Engineer: The target is an At2g29880-like C-terminal domain-containing protein from Brassiceae: MIGVSTNFMNLMQQREERHQKEAEEREAEKRKNNVWDAIKEIPDLEQDICYDAVTEIHALKMKDVFLRMTVEERLGWIRRNV

The starting antibody Fv, numbered sequentially along each chain (H: heavy, L: light, target unprefixed), is: VH: EVQLVQSGPELKKPGASVKVSCKASGYTDIDTAVNWVRQAPGQGLEWMGWILIIVAYPTYADDFKGRFVFSLDTSVSTAYLQISSLKAEDTAVYYCERSEEKSNWGQGTLVTVSS VL: DIQVTQSPSSLSASVGDRVTITCITSTDVGLWINWYQQKPGKVPKLLISGASTLQPGVPSRFSGSGSGTDFTLTISSLQPEDVATYYCLQDDELPYTFGQGTKVEIK

Backbone model:
């Protein structure tokens, strides 16, 4: 929904993040780093689990954290939260 | 920054269907959702649900499971809300909204359902 | 579903007054409350995300506070252009839910 990762802890990082986001020229697609592709890197997940995972990751505002995980960490997270 | 332009107002009879469009222009991030929000005349805002753009996968609030269908046509950067079997109580303004770096709202589409 | 209750439903205040609007949720939503302003005839506009994060371009007289179940939007010095209906939204858990709104007018 509207809310992004927005706790008080993230405010300290805000100014660096602003400069970097602008410089990225919105070419984030060039890096092609998105939650769905990250989920699909996990072998042998059922399709319904993949849809539930992508939905829950967005709802919990976990995109950036999930993308920084390893494949093993991602599978573990999905098992505990999806 | 994304800008959202919605289709124009609709006047419909009960039992008909309507399809509201929400076209995005400018820079867009595909790793996000299009939200749909309803506002009946003189009433508050009501979250209807969303559709995740990259997989075109919808989630609906309970009151909107059934006659309300969200869809996407990514070739023209457009989200759709379709309402079937229209009822008088569907009369409302329907907004689309996307949150990328900031919250961006369409201008709203008035759907009027009247005998 | 998480119920979200705003109070008051409406208020009337003078220019320069401090205005406080509250939002109470039926379960603990952490910091996951957003505040929107909808001026008459206009689309909603996000003012505050994550309970207290002021959005770019929003005047500093707006502030938000709270956590858990009790949240407050404060306008430190009401201005004529602040006439609007204000909504809180919880986005902690699907389905997301709006409060019923608080209509703010100038006396």
């Amino acid at each position: 929904m509207i809310g992004v990762s927005t706790n008080f802890m993230n405010l300290m990082q805000q100014r660096e993040e602003r400069h970097q986001k602008e410089a990225e020229e919105r070419e984030a697609e060039k890096r092609k780093n998105n939650v769905w592709d990250a989920i699909k890197e996990i072998p042998d997940l059922e399709q319904d689990i993949c849809y539930d995972a992508v939905t829950e990751i967005h709802a919990l505002k976990m995109k950036d954290v999930f993308l920084r995980m390893t494949v093993e960490e991602r599978l573990g997270w999905i098992r505990r939260n999806v | 920054e994304v800008q959202l332009v919605q289709s124009g107002p609709e006047l419909k009879k009960p039992g008909a269907s309507v399809k509201v469009s929400c076209k995005a222009s400018g820079y867009t991030d595909i790793d996000t959702a299009v939200n749909w929000v309803r506002q009946a005349p003189g009433q508050g805002l009501e979250w209807m649900g969303w559709i995740l753009i990259i997989v075109a996968y919808p989630t609906y609030a309970d009151d909107f499971k059934g006659r309300f269908v969200f869809s996407l046509d990514t070739s023209v950067s457009t989200a759709y809300l379709q309402i079937s079997s229209l009822k008088a109580e569907d009369t409302a303004v329907y907004y689309c909204e996307r949150s990328e770096e900031k919250s961006n709202w369409g201008q709203g589409t008035l759907v009027t359902v009247s005998s | 579903d998480i119920q979200v209750t705003q109070s008051p439903s409406s208020l009337s205040a003078s220019v320069g007054d401090r205005v406080t609007i509250t939002c109470i949720t039926s379960t603990d939503v952490g910091l996951w409350i957003n505040w929107y302003q909808q001026k008459p005839g206009k689309v909603p506009k996000l003012l505050i995300s994550g309970a207290s994060t002021l959005q770019p371009g929003v005047p500093s007289r707006f502030s938000g506070s709270g956590s858990g179940t009790d949240f407050t939007l404060t306008i430190s010095s009401l201005q004529p252009e602040d006439v609007a209906t204000y909504y809180c939204l919880q986005d902690d858990e699907l389905p997301y839910t709006f409060g019923q709104g608080t209509k703010v007018e100038i006396k």

Analyst: The structures and binding effects may be plausible, but all are computed rather than measured.

Engineer: What does H:S99A+L:L94D do?

Analyst: Predicted affinity is much lower. L:L94 in CDR-L3 rests against A59, whereas aspartate finds no lasting partner. The pose shifts, and H:D31 loses hydrogen bonds to H58 and K63. Neither residue at H:99 holds a contact, so replacing a hydrophobic contact with a charge is the likelier cause.

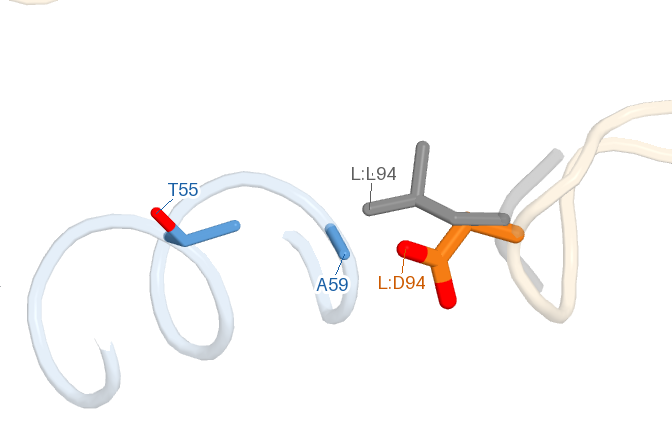
L:L94D beside T55 and A59, with the old side chain gray, the new orange and target residues blue. Each close-up shows one of several predicted models, with close polar atoms joined by dashes; some don't hold up in repeat predictions, and the text doesn't count them.

Engineer: And H:D31S+L:L89I?

Analyst: It underperforms badly in silico and cannot be placed reliably. In the parent, H:D31 in CDR-H1 touches N34 and hydrogen-bonds to H58, K63 and the V35 backbone, while L:L89 has no stable contact. Shorter, uncharged serine probably cannot sustain that network.

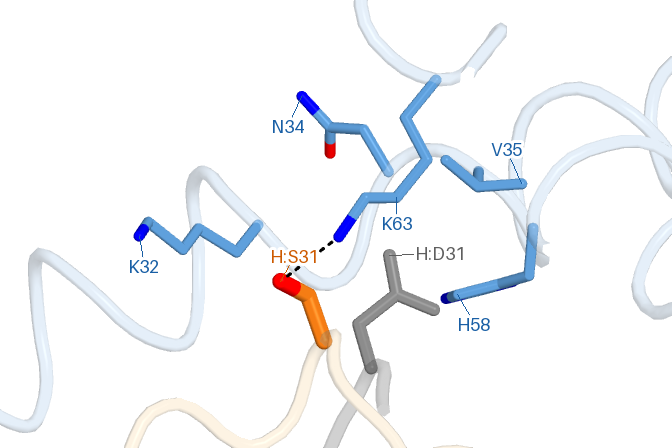
H:D31S with N34, V35, H58 and K63.

Engineer: How about H:I53T+L:W32Y+L:D92I?

Analyst: This mutant is expected to be a stronger binder and becomes the parent. In CDR-L1, tryptophan lies against K61, while tyrosine only grazes L60 and K61. L:I92 brushes L60, and H:53 stays out of steady contact. As the pose shifts, K61 gains a salt bridge with L:D91 and a hydrogen bond with L:Y96, so the benefit may be indirect.

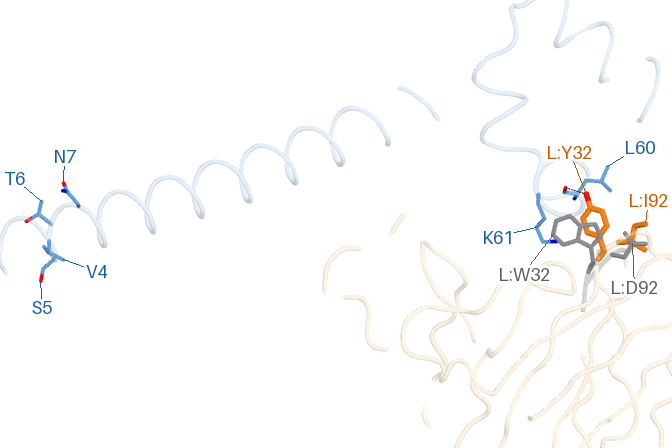
L:W32Y+L:D92I with L60, K61 and target residues V4 to N7.

Engineer: What about H:I54D+L:I92D?

Analyst: Predicted affinity falls steeply, and no trustworthy pose emerges. H:I54 in CDR-H2 normally meets N34 and W36, and L:I92 sits by L60. Carboxylates probably suit these partly hydrophobic surfaces poorly.

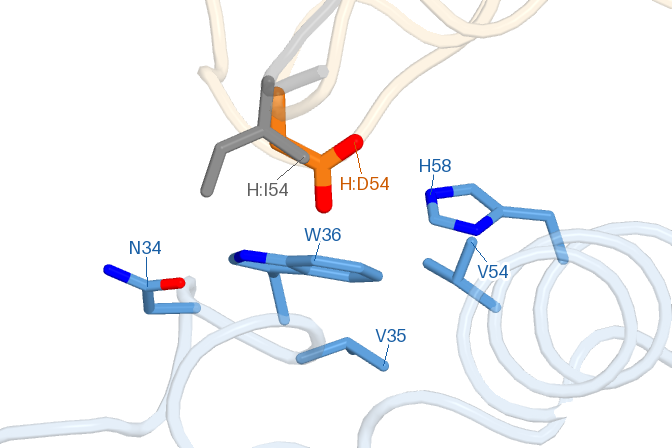
H:I54D near N34, W36 and V54.

Engineer: How does H:T32D+L:D91N+L:Y96F fare?

Analyst: It underperforms in silico. L:N91 keeps its backbone hydrogen bond to K61 but cannot form the salt bridge. L:F96 touches A59 but, lacking a hydroxyl, loses the bonds to K61 and the A59 backbone. H:32 still skims H58, while H:D31 loses a bond to it. These polar losses plausibly add up.

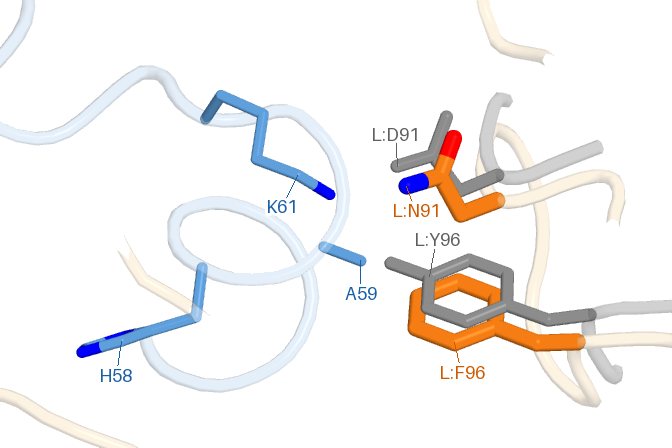
L:D91N+L:Y96F with H58, A59 and K61.

Engineer: And H:V55I+H:Y57H, both in CDR-H2?

Analyst: A weaker binder is expected. H:55 still meets W36 and Y51, and histidine still meets Y51, although H:L52 loses T55. Such similar contacts do not clearly explain the drop.

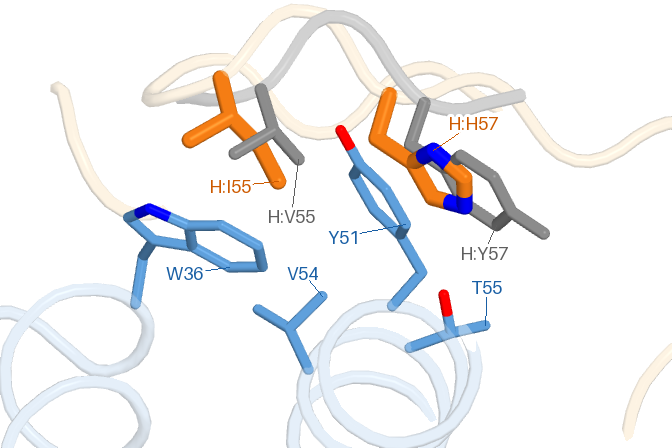
H:V55I+H:Y57H with W36, Y51, V54 and T55.

Engineer: What happens with H:I30T+H:V55I?

Analyst: Predicted affinity is higher, and both changes carry forward. H:I55 keeps W36 and Y51, and neither residue at H:30 in CDR-H1 engages the target steadily. H:D31 loses its backbone bond to H58 and H:L52 loses T55, so the contacts leave the gain unexplained. H:V55I evidently fares differently with different partners.

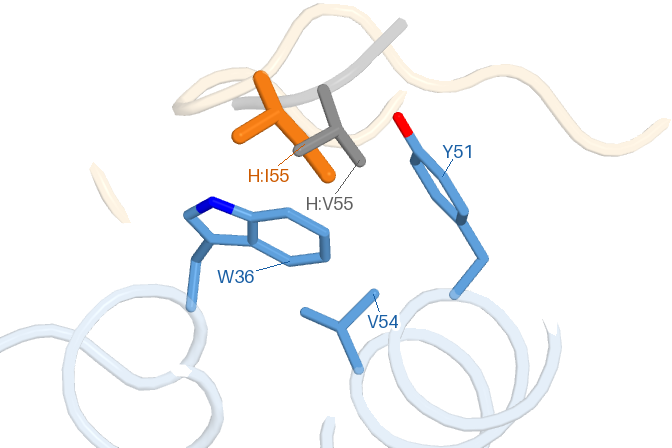
H:V55I beside W36, Y51 and V54.

Engineer: What about L:D91S+L:I92R in CDR-L3?

Analyst: Predicted affinity is about unchanged, so the parent stays. K61 loses its bonds to L:91 and L:Y96. In exchange, arginine forms a salt bridge with E56 and lies along L60, while L:Y32 settles against L60 and L:Y96 against A59. The gains appear to offset the losses.

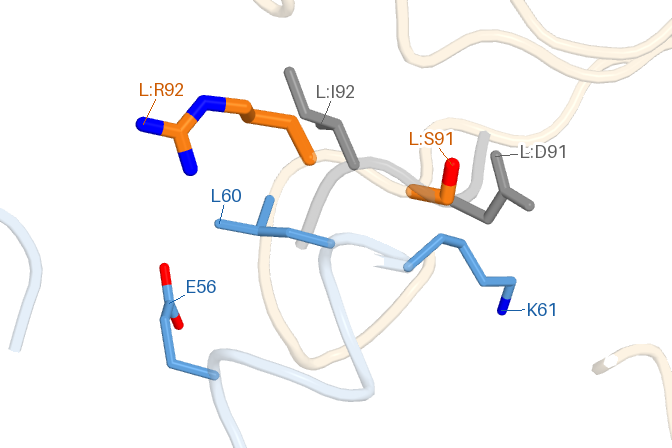
L:D91S+L:I92R with E56, L60 and K61.

Engineer: And H:I55A+L:E93P?

Analyst: It outperforms in silico and becomes the parent. Alanine keeps W36 and trades Y51 for V54. Packing develops between H:I54 and W36, L:Y32 and K61, and L:I92 and L60, although the H:D29 salt bridge to K63 and the L:Y32 bond to the L60 backbone disappear. L:93 has no lasting contact either way. Alanine may allow a closer fit, or proline may stiffen CDR-L3.

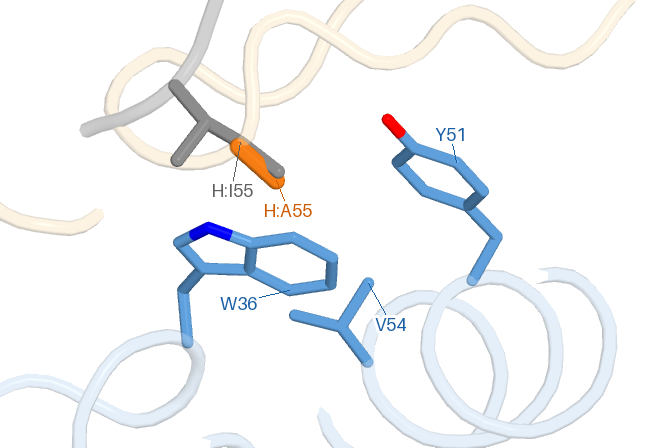
H:I55A beside W36, Y51 and V54.

Engineer: How does H:Y57F+L:Y32F+L:L94V compare?

Analyst: It is expected to be a much weaker binder. The residues keep their respective partners, Y51, K61 and A59, but L:Y96 loses its bond to the A59 backbone. Removing the hydroxyls or shortening leucine may matter, though the contacts hardly explain so large a drop.

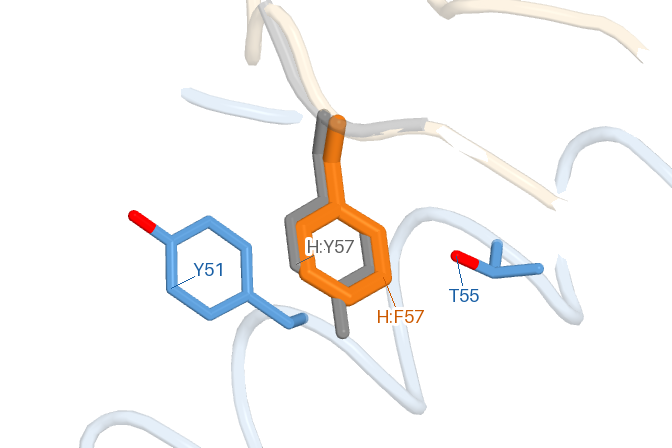
H:Y57F with Y51 and T55.

Engineer: What does H:Y57H+L:I92M give?

Analyst: It roughly ties in silico, and the parent is retained. Histidine keeps Y51, and flexible methionine reaches K61 as well as L60. L:Y96 loses its A59 bond here too, so that loss need not be decisive.

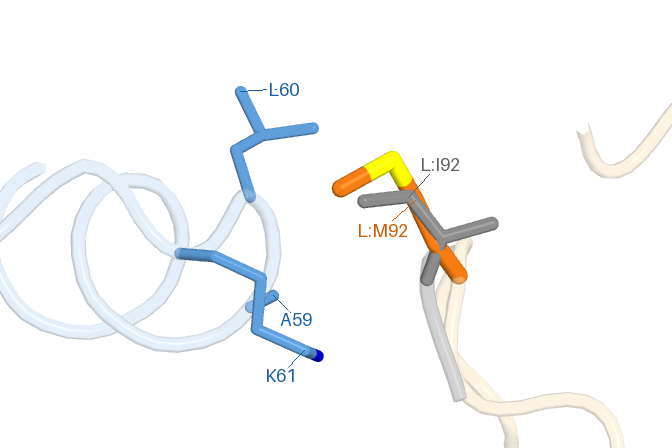
L:I92M near A59, L60 and K61.

Engineer: And L:I92S+L:L94W?

Analyst: Predicted affinity is far lower. Serine gives up L60, and tryptophan still meets A59, but in a shifted pose. Despite new heavy-chain contacts with H58 and T55, H:A55 loses V54, and the bonds from H:D31 to H58 and L:Y96 to A59 break. The bulky indole may push the binder out of register.

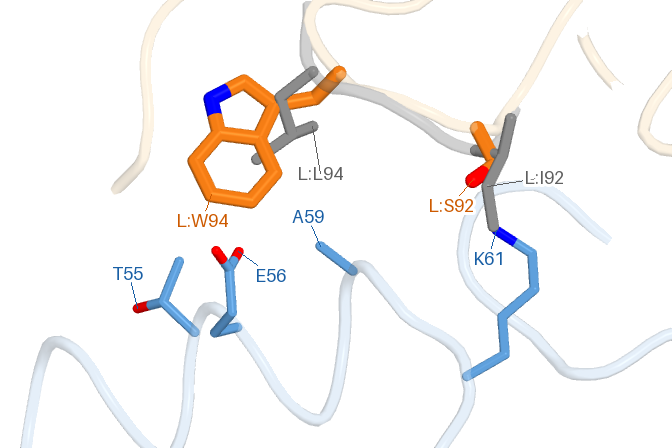
L:I92S+L:L94W near T55, E56, A59 and K61, with the parent laid onto the new pose.

Engineer: What about H:A55V+H:Y57K?

Analyst: It underperforms heavily in silico. Valine keeps W36 but swaps V54 for Y51. Lysine touches Y51 and adds a hydrogen bond to T55, and the pose moves. That bond apparently cannot repay the lost aromatic ring, the extra bulk at H:55, or both.

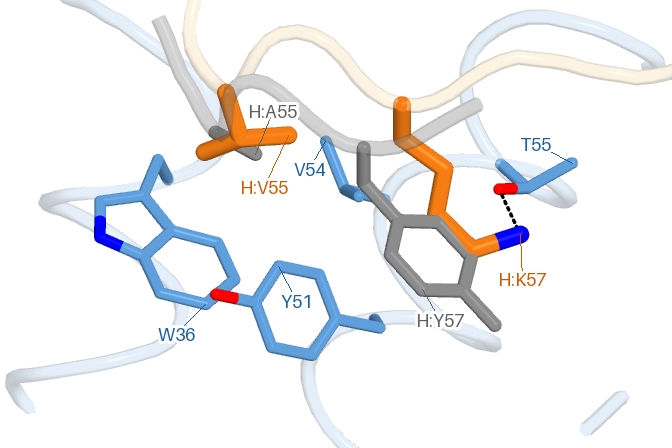
H:A55V+H:Y57K with W36, Y51, V54 and T55.

Engineer: How does H:D29E+H:L52I+H:T59N do?

Analyst: A far weaker binder is expected. In CDR-H2, isoleucine keeps leucine's V54 and H58 contacts and adds T55, while H:A55 loses V54. H:29 remains unengaged, and H:59 still just skims T55. Branching nearer the backbone might disturb the loop, but the contacts offer no firm explanation.

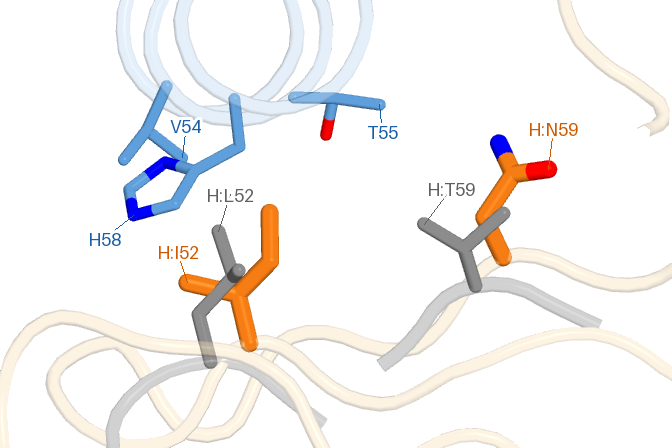
H:L52I+H:T59N with V54, T55 and H58.

Engineer: And H:L52F+L:D91G+L:I92V?

Analyst: Predicted affinity drops sharply, with no dependable pose. Phenylalanine may crowd the spot where leucine meets V54 and H58. Glycine may loosen the backbone that bonds to K61, and valine has less reach toward L60. Their effects cannot be separated.

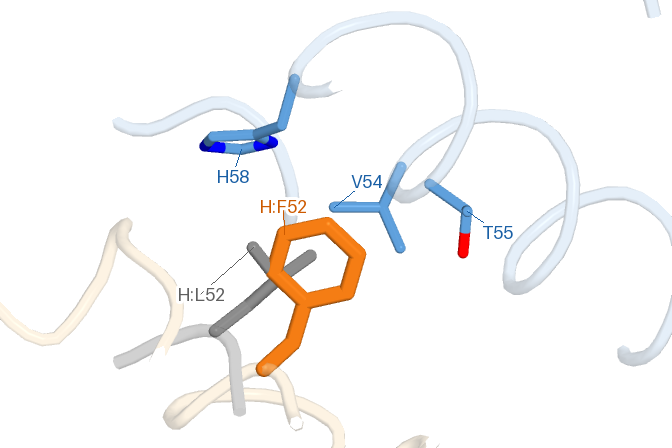
H:L52F beside V54, T55 and H58.

Engineer: What comes of H:Y27F+L:Y32I+L:L94N?

Analyst: It greatly underperforms in silico, and its placement is uncertain. H:Y27 has no stable contact in the parent, so suspicion falls on losing the ring against K61 and the leucine against A59.

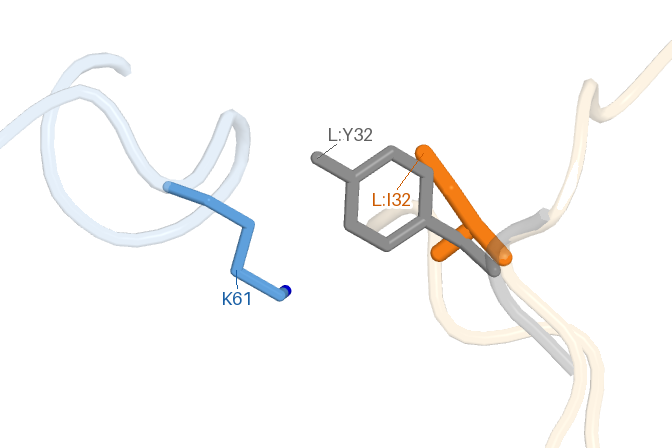
L:Y32I beside K61, with the mutant laid onto the parent's pose.

Engineer: And H:A55I+L:Y32W+L:I92Y?

Analyst: Predicted affinity is lower. The larger light-chain residues keep K61 and L60, while isoleucine trades V54 for Y51. H:D29 regains its salt bridge with K63, but H:I54 loses W36. The added bulk may hinder close packing.

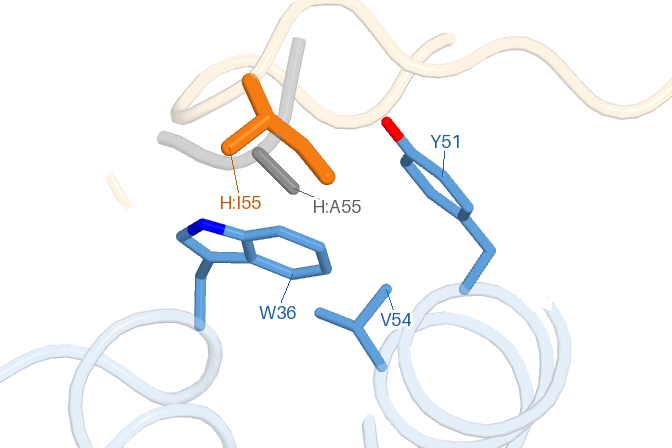
H:A55I beside W36, Y51 and V54.

Engineer: Which design is best overall?

Analyst: The one carrying H:I30T+H:I53T+H:V55A+L:W32Y+L:D92I+L:E93P, with a confidently modelled interface and far higher predicted affinity than the start: VH: EVQLVQSGPELKKPGASVKVSCKASGYTDTDTAVNWVRQAPGQGLEWMGWILTIAAYPTYADDFKGRFVFSLDTSVSTAYLQISSLKAEDTAVYYCERSEEKSNWGQGTLVTVSS VL: DIQVTQSPSSLSASVGDRVTITCITSTDVGLYINWYQQKPGKVPKLLISGASTLQPGVPSRFSGSGSGTDFTLTISSLQPEDVATYYCLQDIPLPYTFGQGTKVEIK

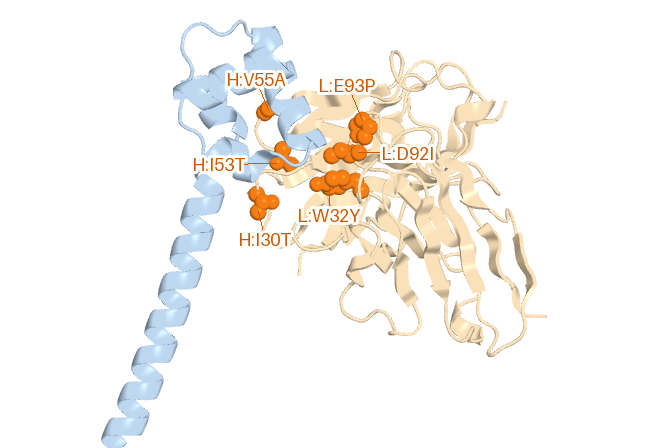
The final complex, with the target pale blue, the binder pale orange and side chains that differ from the start as orange spheres.

Engineer: What does this target want from a binder?

Analyst: The predictions favor hydrophobic packing along the helix from Y51 to L60 and against W36, supported by hydrogen bonds. On the heavy chain, that means aspartate at H:31 for V35, H58 and K63, with H:W50 against H58 and A59 and leucine at H:52 against V54 and H58. Isoleucine at H:54 and a small residue at H:55 cover W36, and tyrosine, or possibly histidine, at H:57 meets Y51.

On the light chain, they favor leucine at L:94 against A59, a long nonpolar stretch of side chain at L:92 against L60, and L:Y32, L:D91 and L:Y96 around K61. Reaching E56 instead appears to be an even trade.

They disfavor serine at H:31, carboxylates at H:54 or L:94, and replacing the leucines at H:52 or L:94, even conservatively. Since every mutant combines changes, each single-position preference remains an inference.